# An antibody Fv against a bacterial DUF302 protein

## The starting design

The starting design was an antibody Fv, modelled against a bacterial DUF302 domain-containing protein.

Target: MKCGLKKKVTLPFAQSIANIKKELSNEGFLVLTEFNMRAILKDALGVEFESYILLGVLNPAFTHRILISQKEAGIFLPIQIAIYEEFGEIWVCSELASDSMGGAENPQLADIAAEMDISIGRAMERV

Starting Fv: VH: EVKLEESGGGLVQPGGSMKLSCVASGFAFSDKSMNWVRQSPEKGLDWVAEIESKISDYVTHYAESVKGRFTISRDDSKNSVYLQMNNLRPEDTGIYYCTPDATTFRYWGQGTLVTVSA VL: DVVMTQTPLSLPVSLGDQASISCRSSQSLNKYGGDEYLHWFLQKPGQSPKLLIYKVSNRLSGVPERFSGSGSGTDFTLKISRVEAEDLGVYFCSQTTFVPPTFGGGTKLEIK

Numbering runs sequentially along each chain, and antibody residues are marked VH or VL.

VH CDR-H1 and CDR-H2 lay against target P12, F13, A14 and I53, with salt bridges from VH to target R38, K42 and E85. VL CDR-L1 and CDR-L3 covered target L45 and the following loop, G46 to E48.

All structures and binding effects here were computed, and none has been tested by experiment. Each round altered the incumbent, the best design up to that point.

## Round 1: VH D31N and VL V99I

Computed binding went down with VH D31N and VL V99I. VH D31 had rested on target P12 and F13 and hydrogen-bonded to the backbone of F13 and A14. VL V99 had fitted against target K42, G46, V47 and E48. The variant could not be placed reliably, so the lost charge and the added bulk both remained suspects.

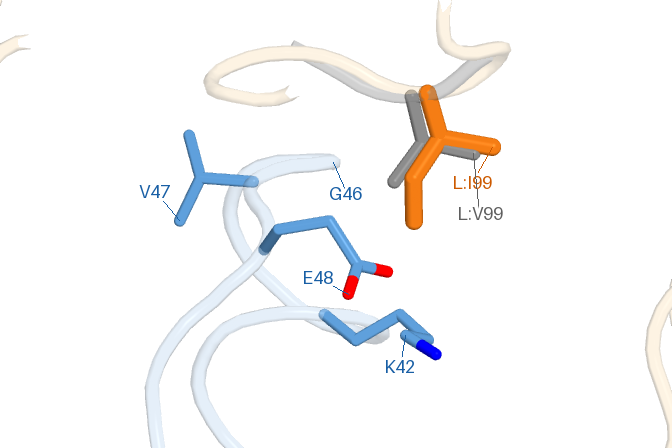
VL V99I beside target K42, G46, V47 and E48, with the old side chain gray, the new one orange and the target blue. The close-ups each come from a single predicted structure, whose polar contacts are dashed; some don't hold up in repeat predictions, and the text doesn't count them.

## Round 2: VH S33Q and VH I55V

Pairing VH S33Q with VH I55V raised computed binding. In CDR-H1, VH S33 had hydrogen-bonded to target R38; the longer glutamine lay against R38 and hydrogen-bonded to target E48. In CDR-H2, the smaller valine kept target A14 and I53, traded F13 for I17, and gained a backbone hydrogen bond to N36. VH E50 lost its salt bridge to target R38. Either swap could explain the net gain, and both entered the incumbent.

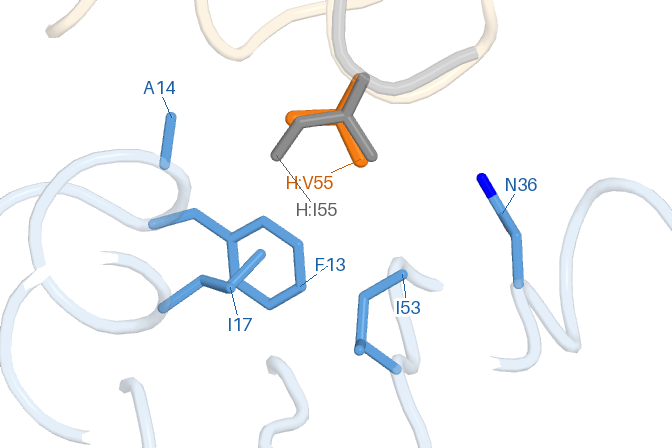
VH I55V among target F13, A14, I17, N36 and I53.

## Round 3: VH D31Y and VL Y37F

VH D31Y with VL Y37F sent computed binding sharply down. VL Y37 had only grazed target E50, whereas VH D31 had bonded to the target backbone. Replacing that small carboxylate with a ring was the likelier cause, but no dependable pose emerged to confirm it.

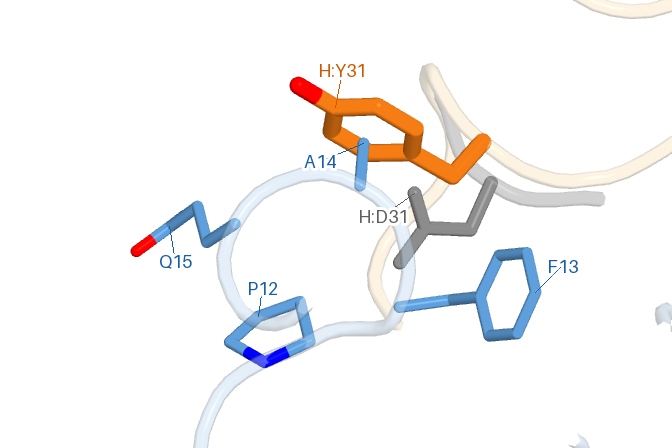
VH D31Y, laid onto the earlier design's pose, with target P12, F13, A14 and Q15.

## Round 4: VH E52Y and VL Y32R

Computed binding fell steeply after VH E52Y and VL Y32R. VH E52 had formed salt bridges with target R38 and K42, and VL Y32 had covered target L45 and V47. The swaps removed an acid from a basic patch and put a charge at a hydrophobic one. Either could have hurt, and the new pose was uncertain.

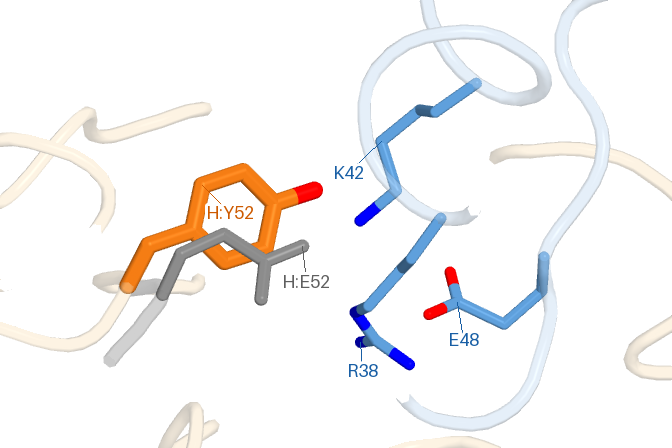
VH E52Y, overlaid on the earlier design's pose, near target R38, K42 and E48.

## Round 5: VH Q33S and VH K54E

VH Q33S and VH K54E left computed binding about level. Serine recovered its hydrogen bond to target R38, and the salt bridge from VH E50 to R38 returned, perhaps offsetting the lost bond to target E48. VH position 54 made no lasting contact with either charge. The incumbent kept VH Q33 and K54.

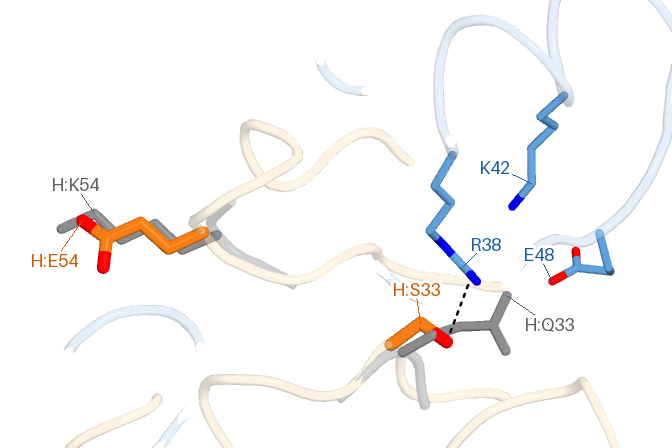
VH Q33S and VH K54E with target R38, K42 and E48.

## Round 6: VH S56W

On its own, VH S56W drove computed binding far down. This CDR-H2 serine had hydrogen-bonded to N36 on a target strand. Tryptophan was probably too large for that polar spot, although the model could not settle on a pose.

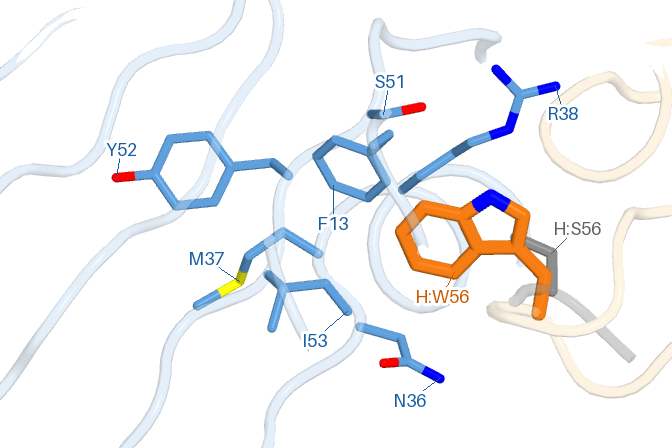
VH S56W near target F13, N36, R38 and I53.

## Round 7: VL K55M and VL F98L

Computed binding hardly moved with VL K55M and VL F98L. Methionine gave up the contact that VL K55, in CDR-L2, had made with target F87. Leucine only brushed target G46 and V47, where the CDR-L3 phenylalanine had pressed on V47. Neither original contact seemed essential, but the incumbent stood.

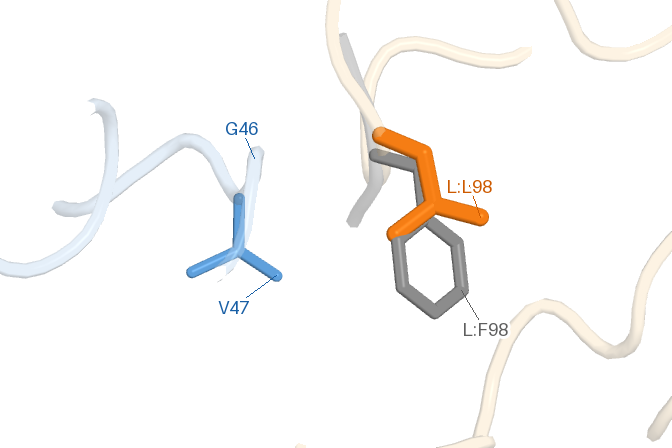
VL F98L beside target G46 and V47.

## Round 8: VL Y37R

The single swap VL Y37R lifted computed binding greatly. The CDR-L1 tyrosine had skimmed target E50, and arginine reached E48, F49 and E50, though only lightly. Such faint contacts did not explain so large a gain. Attraction between the arginine and this acidic loop was a plausible reason, since charges act beyond touching distance. VL R37 joined the incumbent.

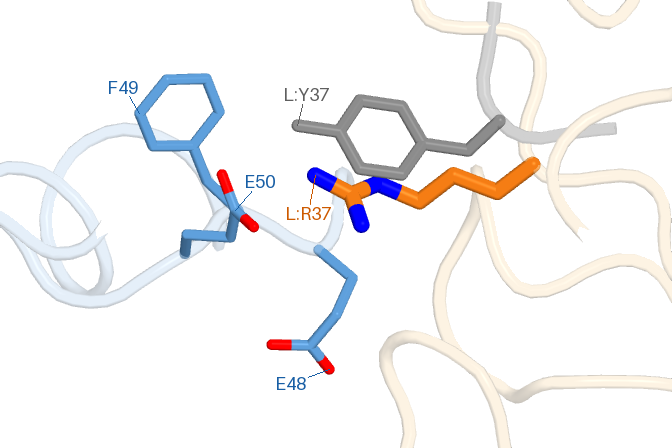
VL Y37R facing target E48, F49 and E50.

## Round 9: VL Y32R and VL F98G

A large drop in computed binding followed VL Y32R and VL F98G. Both original rings had rested on target V47, and VL Y32 on target L45 as well. Removing them together probably stripped this hydrophobic patch of its cover, but the variant had no trustworthy pose.

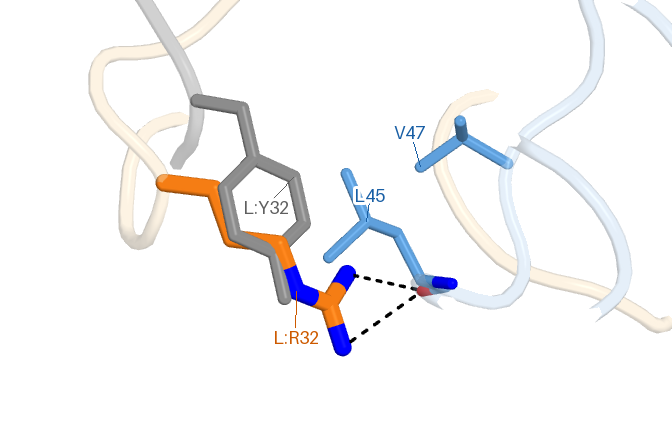
VL Y32R beside target L45 and V47.

## Round 10: VH K32I

VH K32I lowered computed binding. The CDR-H1 lysine had formed a salt bridge with E85 on a target strand, while the shorter, uncharged isoleucine found no steady partner. Neighbouring VH Q33 also lost its hydrogen bond to target E48. The charge pair thus appeared to contribute.

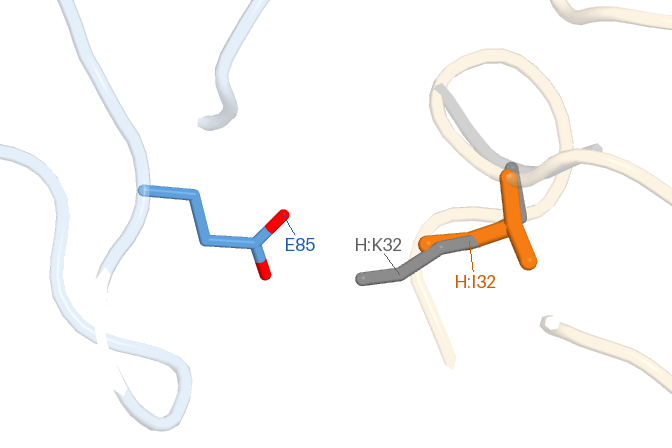
VH K32I opposite target E85.

## Round 11: VH D31G

With VH D31G alone, computed binding went down heavily. Glycine kept none of the aspartate's contacts with target P12, F13 and A14, and VH V55 lost its backbone bond to target N36. Target F13 and A14 begin a helix, where exposed backbone NH groups favor a negatively charged acceptor. VH D31 probably capped that helix, a job to which asparagine and tyrosine would also have been less suited.

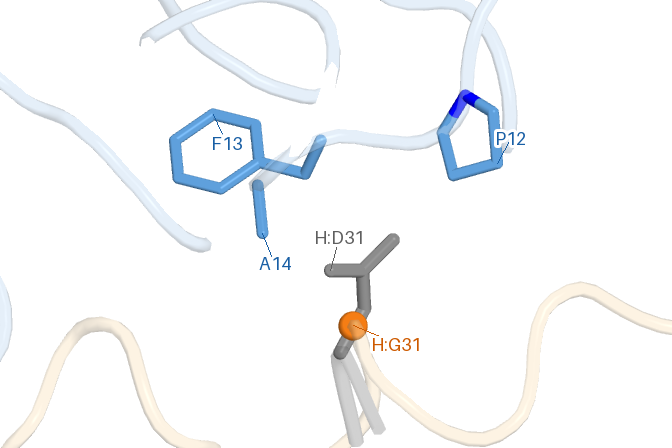
VH D31G beside target P12, F13 and A14.

## Round 12: VH S56D and VL T97K

Computed binding went up with VH S56D and VL T97K. Aspartate preserved the serine's hydrogen bond to target N36 and added a salt bridge to R38, offering a compact acid where tryptophan had offered bulk. In CDR-L3, lysine retained the backbone hydrogen bond to target E48 and also leaned on V47. The credit could not be divided, and both swaps were carried forward.

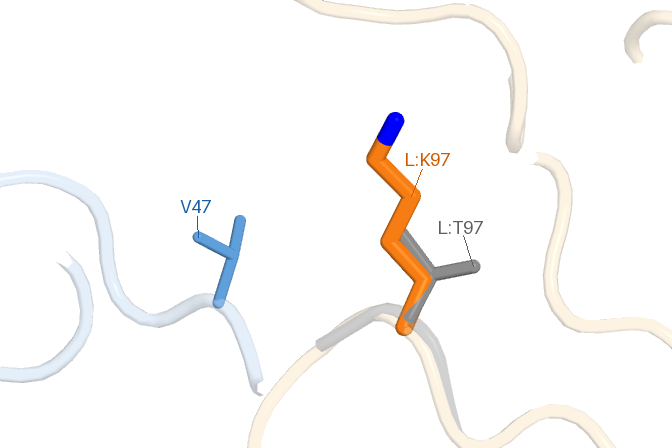
VL T97K next to target V47.

## Round 13: VH D31V and VL Y32D

Combining VH D31V with VL Y32D cut computed binding severely. Valine could not supply the side-chain hydrogen bonds to target F13 and A14, and aspartate was a poor chemical match for target L45 and V47. With no reliable pose, both explanations remained inferences.

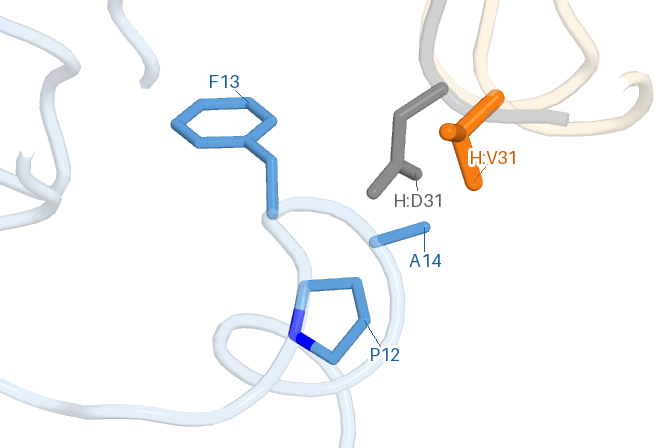
VH D31V with target P12, F13 and A14.

## Round 14: VH V55L and VL F98L

VH V55L plus VL F98L made little difference to computed binding. VH L55 lost target A14 but held F13, I17, I53 and the backbone bond to N36. VL L98 again loosened the contact with target V47. Both sites seemed to tolerate a similar hydrophobic residue, and the incumbent was retained.

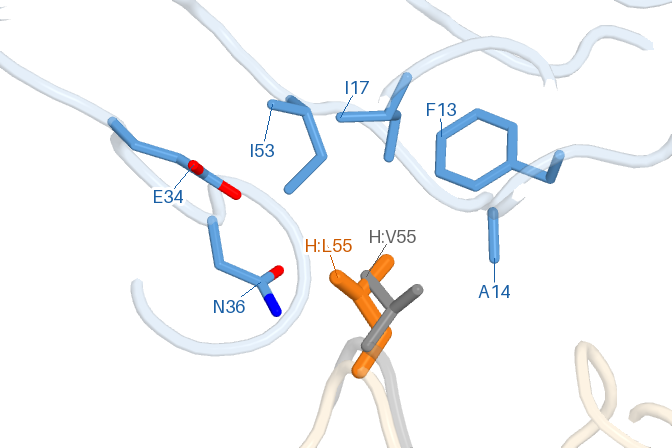
VH V55L among target F13, A14, I17, N36 and I53.

## Round 15: VL Y32R and VL R37Y

Computed binding was far lower with VL Y32R and VL R37Y. By this stage VL R37 formed a salt bridge with target E50, and the restored tyrosine made no stable contact. VL R32 lost target V47 and scarcely reached L45. Moving the positive charge along CDR-L1 therefore cost both a charge pair and hydrophobic cover.

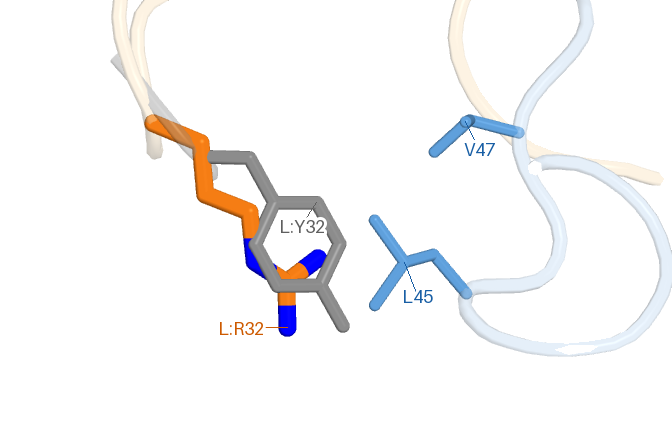
VL Y32R near target L45 and V47.

## Round 16: VH D31W and VH V55M

VH D31W together with VH V55M brought computed binding down substantially. The original residues had both touched target F13 and A14. Larger side chains may have crowded that helix end while removing its cap, though the pose was too uncertain to tell.

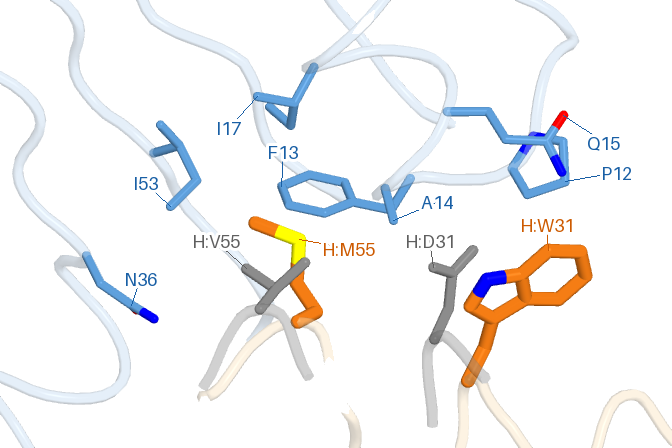
VH D31W and VH V55M around target P12, F13, A14, I17 and I53.

## The resulting design

The best design came from round 12 and carried VH S33Q, I55V and S56D with VL Y37R and T97K. Its computed binding was far above that of the start, and its interface was predicted with moderate confidence.

Final Fv: VH: EVKLEESGGGLVQPGGSMKLSCVASGFAFSDKQMNWVRQSPEKGLDWVAEIESKVDDYVTHYAESVKGRFTISRDDSKNSVYLQMNNLRPEDTGIYYCTPDATTFRYWGQGTLVTVSA VL: DVVMTQTPLSLPVSLGDQASISCRSSQSLNKYGGDERLHWFLQKPGQSPKLLIYKVSNRLSGVPERFSGSGSGTDFTLKISRVEAEDLGVYFCSQTKFVPPTFGGGTKLEIK

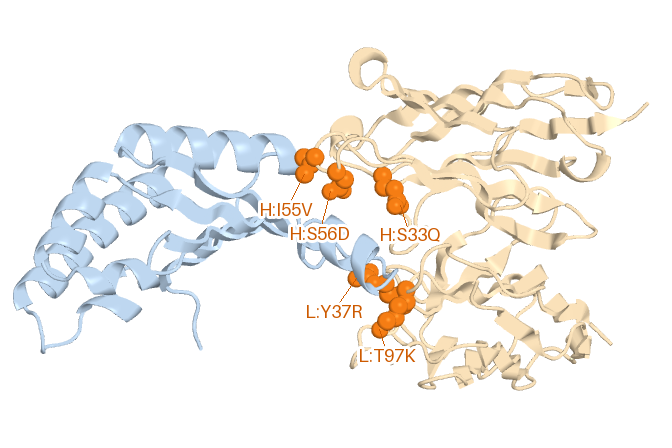
The whole final complex, with the target pale blue, the Fv pale orange and side chains that differ from the start as orange spheres.

## What this target wants

The predictions favored matching charges: VL R37 for target E50, VH K32 for target E85, and VH E50, E52 and D56 for the basic patch of target R38 and K42. They strongly favored aspartate at VH 31, against the start of the target helix.

Hydrophobic cover came from a medium aliphatic residue at VH 55, against target F13, I17 and I53, and from VL Y32 on target L45 and V47. VL K97 and V99 held the target loop through backbone hydrogen bonds, while VL 98 accepted phenylalanine or leucine.

The predictions argued against replacing VH D31, K32 or VL R37, and against a bulky ring at VH 56. Charge at VL 32 also looked unfavorable, although it was only ever tried alongside another swap.